# Mutating an antibody Fv against a carboxymuconolactone decarboxylase family protein

The starting design was an antibody Fv set against a largely helical site on a carboxymuconolactone decarboxylase family protein from Pseudomonadota. All structures and binding outcomes here were computed, not measured.

Target sequence: MDYAKISKDTIGHLYAGYRSLHDPPLAAELKALIKLSVSQINGCDYCCNLHRNEALKLEVSKDKIESLPEFTISSLFSDAEKEALKWAESLTNLDGNKKVQRTELSKHFSEREIVDITICISLMHTFNRLAISMRDE

Starting design: VH: QVQLQQPGAELVKPGASVRLSCKASGYTYTNSYIYWVRQRPGQGLQSIGGIHLGRGETNFNERFKTKATLTVDKSSSIAYLQLNSLTSEDSAVYYCTRTVKIYNQYILYYWGQGTLVTVSA VL: DIQMTQTTSSLSASLGDRVTISCRASQDIGKHLNWYQQKPDGTVKLLIYYASNLRSGVSSRFSGSGSGTDYSLTIKNLEQEDIATYFCQQSKELPLTFGGGTKLEIK

The predicted pose of the binder on its target:
Amino acid sequence: MDYAKISKDTIGHLYAGYRSLHDPPLAAELKALIKLSVSQINGCDYCCNLHRNEALKLEVSKDKIESLPEFTISSLFSDAEKEALKWAESLTNLDGNKKVQRTELSKHFSEREIVDITICISLMHTFNRLAISMRDE
Amino acid sequence: QVQLQQPGAELVKPGASVRLSCKASGYTYTNSYIYWVRQRPGQGLQSIGGIHLGRGETNFNERFKTKATLTVDKSSSIAYLQLNSLTSEDSAVYYCTRTVKIYNQYILYYWGQGTLVTVSA
Amino acid sequence: DIQMTQTTSSLSASLGDRVTISCRASQDIGKHLNWYQQKPDGTVKLLIYYASNLRSGVSSRFSGSGSGTDYSLTIKNLEQEDIATYFCQQSKELPLTFGGGTKLEIK
Repeated sequence: MDYAKISKDTIGHLYAGYRSLHDPPLAAELKALIKLSVSQINGCDYCCNLHRNEALKLEVSKDKIESLPEFTISSLFSDAEKEALKWAESLTNLDGNKKVQRTELSKHFSEREIVDITICISLMHTFNRLAISMRDE
Repeated sequence: QVQLQQPGAELVKPGASVRLSCKASGYTYTNSYIYWVRQRPGQGLQSIGGIHLGRGETNFNERFKTKATLTVDKSSSIAYLQLNSLTSEDSAVYYCTRTVKIYNQYILYYWGQGTLVTVSA
Repeated sequence: DIQMTQTTSSLSASLGDRVTISCRASQDIGKHLNWYQQKPDGTVKLLIYYASNLRSGVSSRFSGSGSGTDYSLTIKNLEQEDIATYFCQQSKELPLTFGGGTKLEIK
């Protein structure tokens, strides 16, 4: 099912949501890593390939990309990146202590950035669901 | 670094029970299971079951459903495997593992060193 | 339960060789196939997940391939440290099940 053609205007607005995240608070590398992490957890092969390539184009090292499943113990990820990726895991799996995690996030990110991280995670879930359920290939 | 700490050995008598511990360090919670795997002498690896560290949900290999009980102490990040009514057939190494969720599956990603359980009169 | 079969229980090879270890599932497991290495001291580690993804820190001499019911682990340029037993394991459905293992020895 070609959902991007069938619901062109709605899909276009969702992509516009991603484009609005390009303004300055979040690093493009962090957004790519968040999108890849969420896609890996949800098992979207198409999205994993897409966001792996996005990270490579942003010059994220192959070693860092391959280490993403074990980010919590890897020295290749900053403390800020680790907290954002923990947040992505918790929201994806509907677990964790959100108040404690928001406190940890605020040590590294502004309120705007925390909201933008959360929006990035939420949009990735939307596209993961569309790809998993509706792509013919 | 995620480290799974297990006692090295347990010596127990037939008919008794034993409770094996698995302490997860370096990462206190999130979406993961502690999963238990048995290896009898000269044999391969056999899954027992797992417990979710955050939610406490369990799953079991049907073979172990009455033999084994899984619990977790969330405040200390310790998971427990209790084995009941021990016989010599229960003599084995018991590994704990900690999972990572990838491709909508839980992968046995981190392994403890195993606890050798010996059941002997 | 999904049965995992490793028909070769032991394999002997020379340093520098290329070896392939096979694993077959009793039904389609959709690449939910993982490979583990157990050293002689009992230490177990994950090598490959989802049929072909190498765990970070695992030598690129290891590779995995396959789909459906048939999977393989390839080790090229065998080294002394590769002496171990290799297990496949499916994560498609519970209970998680392992192959019987393939013990690799260096001549």

HC and LC denote the antibody's heavy and light chains, numbered sequentially along each chain. CDR-H3 lay across target Q40, I41 and P69, while CDR-H1 reached T72, E89, N93 and D95. CDR-L2 met target D45, S67 and E70. Each variant was made from the best design so far, called the parent sequence.

## HC Y103N

HC Y103, in CDR-H3, made a backbone-to-backbone hydrogen bond with target Q40 and packed against G43, D45 and C48. The binder bearing Y103N was predicted to stick far less well than the parent sequence, and no reliable complex emerged. Asparagine keeps the same backbone groups, so losing the broad ring was the likely problem.

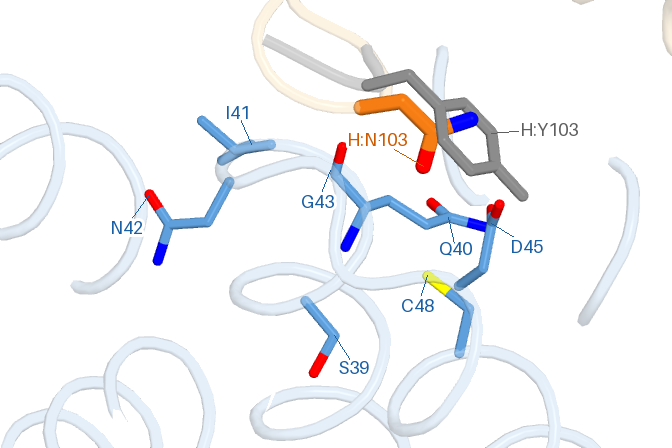
HC Y103N overlaid on the parent's pose near target Q40, G43, D45 and C48, with the old side chain gray, the new one orange and target residues blue. These views use one predicted model apiece and draw its polar contacts as dashes; the description keeps to bonds found in a majority of the models.

## HC N31Y and I102N

HC N31, in CDR-H1, rested on target N93 and hydrogen-bonded to D95 through backbone, while HC I102, in CDR-H3, packed against P69. The variant lost heavily on predicted affinity, and its placement was uncertain. Tyrosine may have crowded its site, or polar asparagine may have suited the nonpolar proline ring poorly.

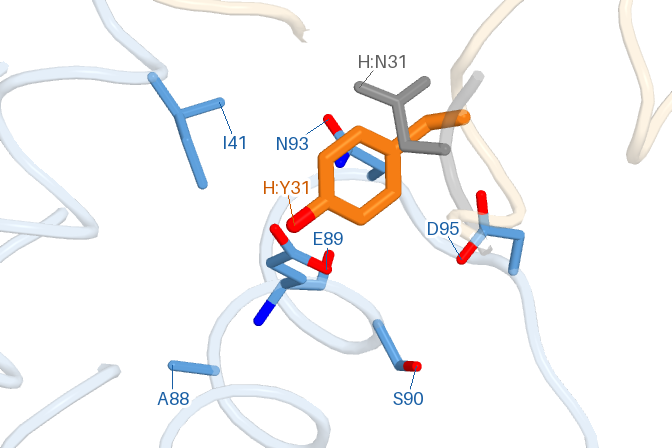
HC N31Y overlaid on the parent's pose near target E89, N93 and D95.

## HC Y29S, V100I and Y109L

HC Y29, in CDR-H1, had no stable target contact. In CDR-H3, HC V100 packed against target P69, and HC Y109 against P69 and E70. The variant looked like a better binder in the models and became the parent sequence.

HC S29 grazed target D95, HC I100 only brushed P69, and HC L109 kept the E70 contact. Neighboring HC Y110 gained packing and a hydrogen bond with E70. That may explain the improvement, though no single mutation could be credited.

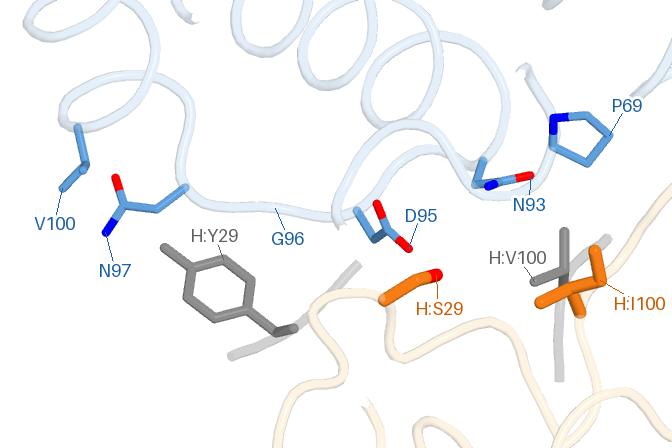
HC Y29S and V100I, with target P69, N93 and D95.

## HC Y103K with LC L54Q and S56G

HC Y103 held its backbone bond to target Q40 and packed against C48. In CDR-L2, LC L54 grazed target E66, while LC S56 touched E66 and hydrogen-bonded to S67. Together, the mutations were predicted to be highly detrimental to binding, leaving no trustworthy pose. Losing the ring could have mattered again, but glycine also removed a hydroxyl and probably loosened CDR-L2.

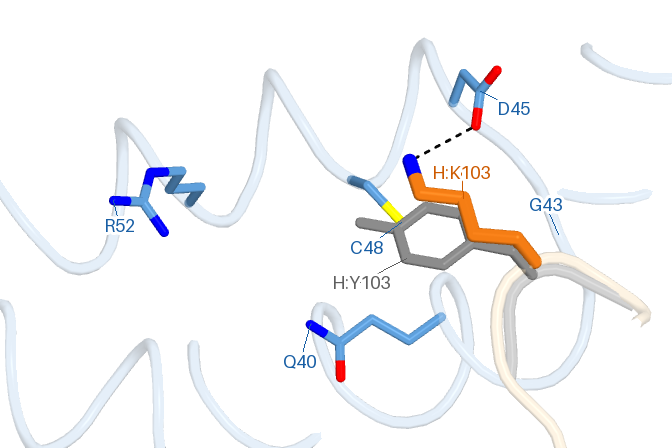
HC Y103K, with target Q40, D45, C48 and R52.

## LC Y49L and R55K

Framework residue LC Y49 lightly touched target P69, and LC R55, in CDR-L2, formed a salt bridge with E70. The computed effect on binding was strongly detrimental.

LC K55 kept the salt bridge, but LC L49 made no lasting contact. HC Y110 lost target E70 and HC Y103 lost C48, although HC S29 and T30 gained hydrogen bonds to D95. Keeping the charge was not enough, perhaps because the larger original side chains helped position CDR-H3.

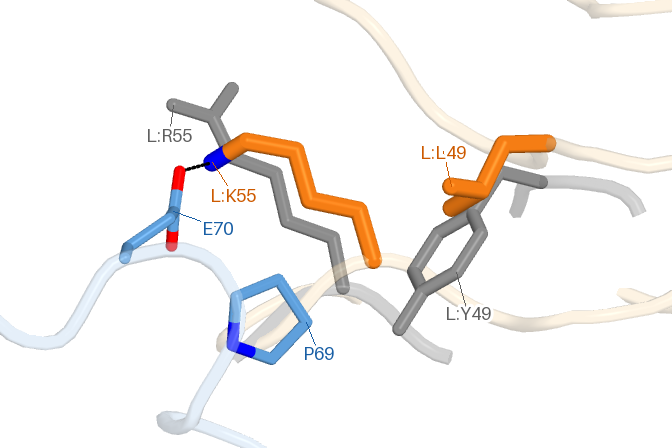
LC Y49L and R55K, with target P69 and E70.

## HC Y103I and N104V with LC R55P

In CDR-H3, HC Y103 and N104 paired their backbones with target Q40 and I41, and Y103 also touched C48. LC R55 supplied the salt bridge to target E70. These mutations pushed predicted binding sharply downward, and the complex could not be modelled reliably. Proline cannot form a salt bridge, and branching beside the backbone may have distorted CDR-H3.

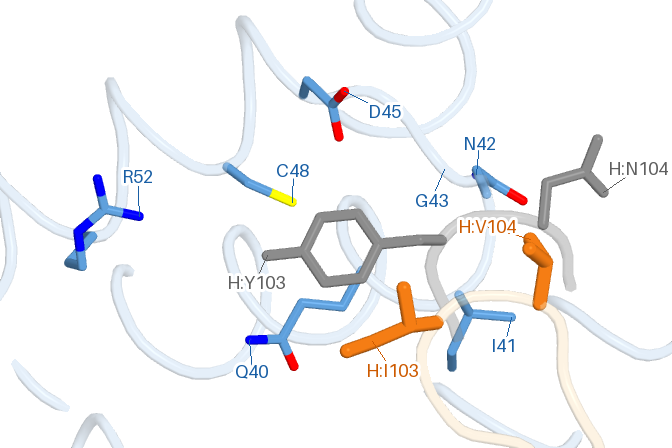
HC Y103I and N104V, with target Q40, I41 and C48.

## HC H52N and LC L96Y

Neither HC H52, in CDR-H2, nor LC L96, in CDR-L3, consistently touched the target. The binder bearing both mutations was predicted to stick better and became the parent sequence. The new residues also stayed off the target, but HC T30 gained a hydrogen bond to D95. Any benefit was probably indirect, through loop positioning.

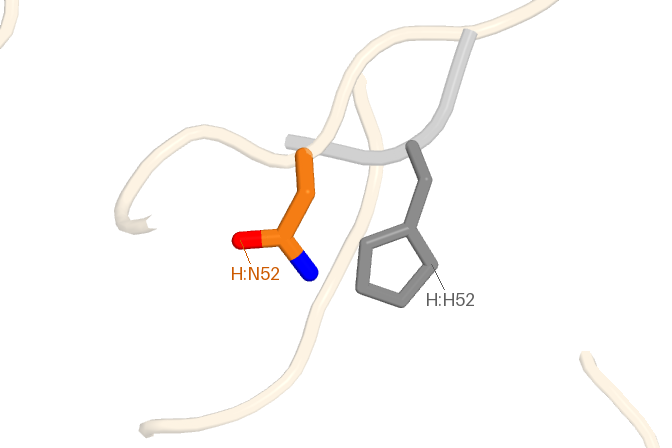
HC H52N, with no target residue close enough to draw.

## HC T30E, K101R and L109Q

HC T30, in CDR-H1, hydrogen-bonded to target D95. In CDR-H3, HC K101 packed against I41 and HC L109 against E70. Against the parent sequence, the variant lost badly on computed affinity.

HC R101 and Q109 gained hydrogen bonds to target N93 and E70, respectively. However, HC E30 only skimmed D95, G96 and N97, and HC Y110 lost I73. Replacing a hydrogen-bond donor with a negative charge beside aspartate was one plausible cost.

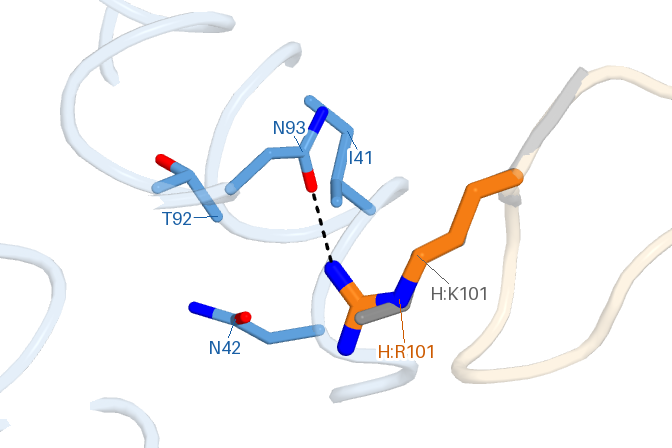
HC K101R, with target I41, T92 and N93.

## HC L109F

HC L109 packed against target E70. The L109F variant looked like a stronger binder in the predictions and became the parent sequence. HC F109 still packed against E70, while HC K101 loosened from I41. The flat ring may have fitted better against glutamate's nonpolar stem, though the contacts alone did not explain the gain.

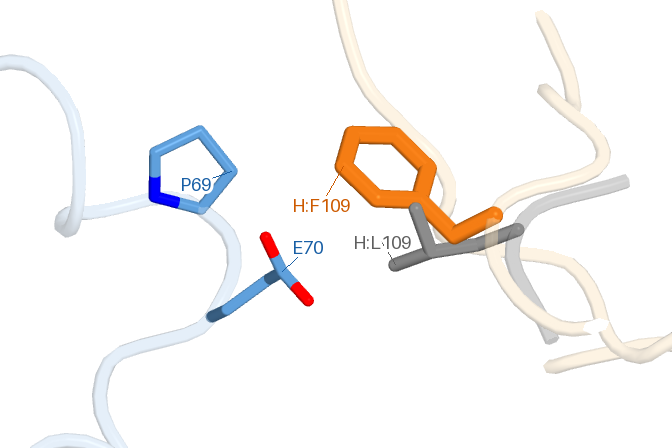
HC L109F, with target P69 and E70.

## HC Y103H and LC S56D

HC Y103 made its backbone bond to target Q40, and LC S56 packed against and hydrogen-bonded to S67. The pair was predicted to be detrimental to binding.

HC H103 preserved the backbone bond, and HC K101 regained target I41. LC D56 touched S67 without hydrogen-bonding, and LC K31, in CDR-L1, lost the parent's salt bridge to D45. Those losses may have contributed, as might placing aspartate near acidic target E66 and E70.

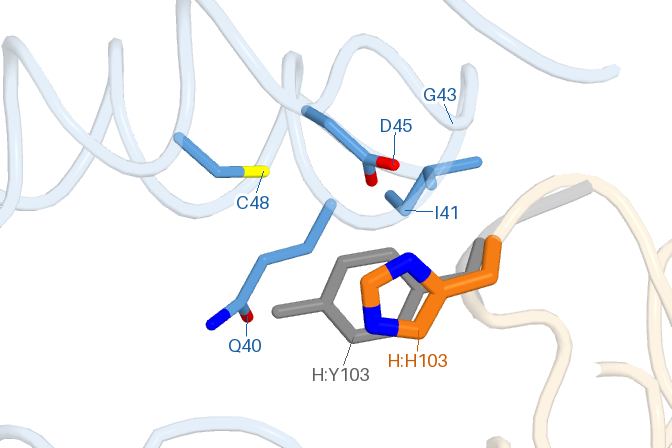
HC Y103H, with target Q40, D45 and C48.

## HC G54N

HC G54, in CDR-H2, had no regular contact with the target. The modelled effect of G54N was roughly neutral, so the parent sequence was kept. Asparagine made no stable contact either, suggesting room for a side chain but nothing for it to engage.

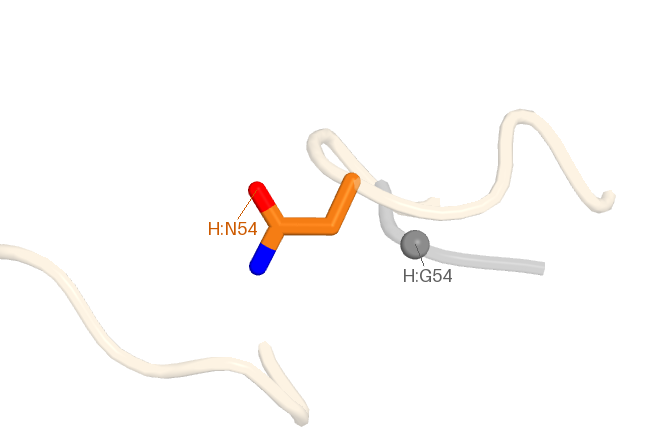
HC G54N, with no target residue within drawing distance.

## HC G26I and LC L54N

HC G26, in CDR-H1, grazed target I73, while LC L54 no longer made steady contact. The mutations left predicted binding about where it was and were not carried forward. Neither new residue engaged the target, although LC R55 added packing against E70. Both positions seemed peripheral.

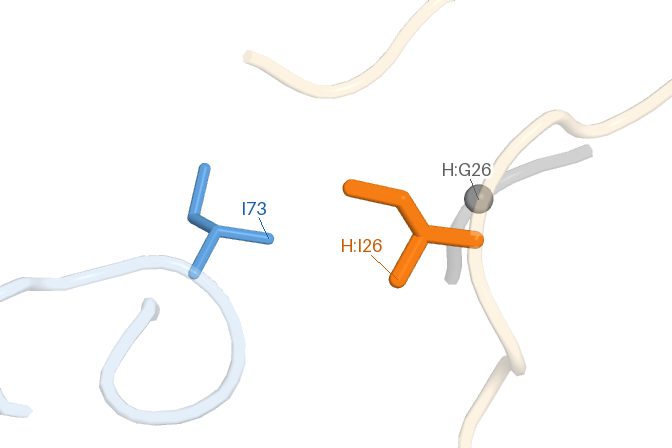
HC G26I, with target I73.

## HC Y27A with LC Y49V and Y50F

HC Y27, in CDR-H1, packed against target T72, and LC Y49 brushed P69. LC Y50, in CDR-L2, packed against and hydrogen-bonded to D45. The binder bearing these mutations was expected to stick less well than the parent sequence.

HC A27 exchanged packing for a backbone hydrogen bond to target T72, and LC V49 lost contact. LC F50 still touched D45 but lacked the bonding hydroxyl, and the LC K31 salt bridge disappeared. Leaving that carboxylate without its partners probably hurt, though the smaller side chains may have too.

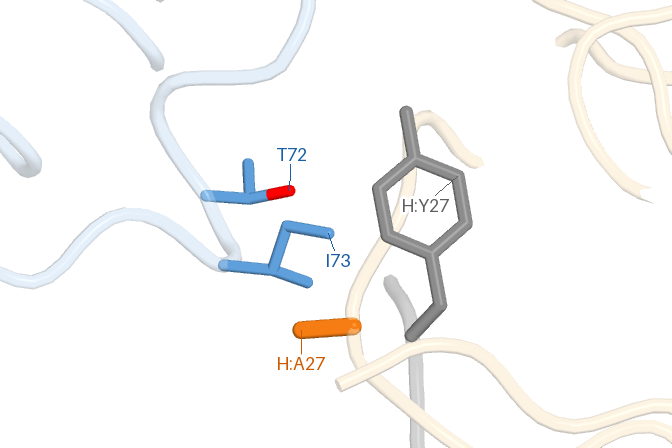
HC Y27A, with target T72 and I73.

## HC N31L, K101V and N104F

HC N31 packed against target N93, HC K101 lightly touched I41 and N93, and HC N104 paired its backbone with I41. The variant lost to the parent sequence on predicted affinity.

HC L31 shifted onto target I41, E89 and T92, HC V101 packed against I41, and HC F104 kept the backbone bond. HC S29, R55 and I100 gained contacts with E89, D95 and P69, respectively, but LC K31 lost its D45 salt bridge. The added contacts apparently did not offset the rearrangement.

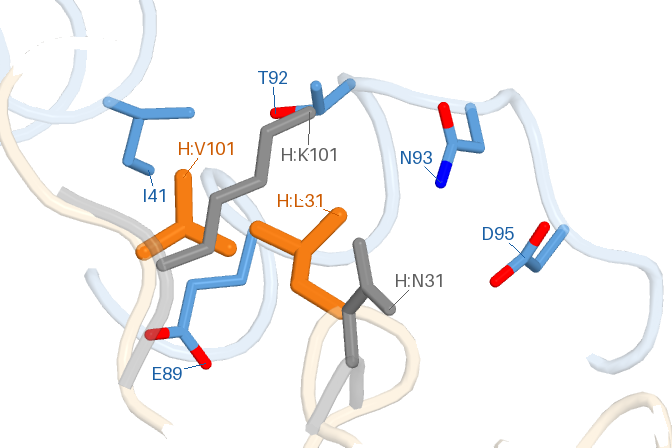
HC N31L and K101V, with target I41, E89, T92 and N93.

## What this target wants from a binder

The best design carried HC Y29S, H52N, V100I and Y109F (by way of leucine), plus LC L96Y. It was predicted to bind far better than the starting design, with a confidently modelled interface.

Final design: VH: QVQLQQPGAELVKPGASVRLSCKASGYTSTNSYIYWVRQRPGQGLQSIGGINLGRGETNFNERFKTKATLTVDKSSSIAYLQLNSLTSEDSAVYYCTRTIKIYNQYILFYWGQGTLVTVSA VL: DIQMTQTTSSLSASLGDRVTISCRASQDIGKHLNWYQQKPDGTVKLLIYYASNLRSGVSSRFSGSGSGTDYSLTIKNLEQEDIATYFCQQSKELPYTFGGGTKLEIK

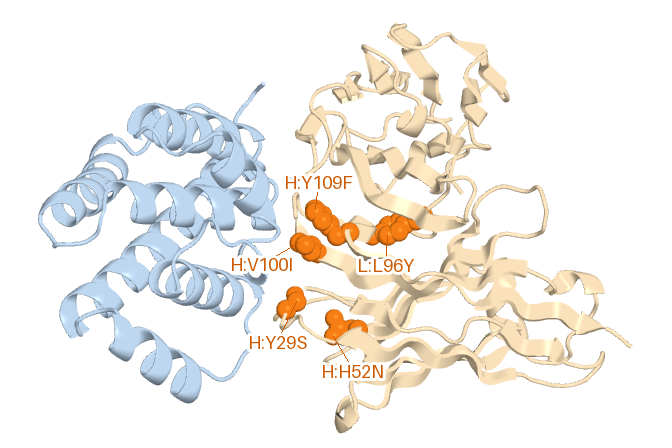
The final complex, with the target pale blue, the binder pale orange and side chains differing from the start as orange spheres.

The predictions favored a CDR-H3 whose backbone paired with target Q40 and I41 through HC Y103 and N104. They also favored nonpolar HC I102 against P69, and phenylalanine over leucine at HC 109 against E70. HC Y27 and N31 covered target T72 and N93, while HC Y110 covered I73.

The target's acidic residues were best met by positive charges and hydroxyls: LC K31 and Y50 at D45, LC R55 and HC Y110 at E70, and HC T30 at D95. LC S56 offered a small polar partner for S67.

The models argued most directly against replacing HC Y103: every variant that did so fared worse, although only Y103N tested the position alone. More tentatively, since these mutations came in groups, they discouraged acidic residues at HC 30 or LC 56, replacing HC N31 or LC R55, and stripping the tyrosines from LC 49 and 50.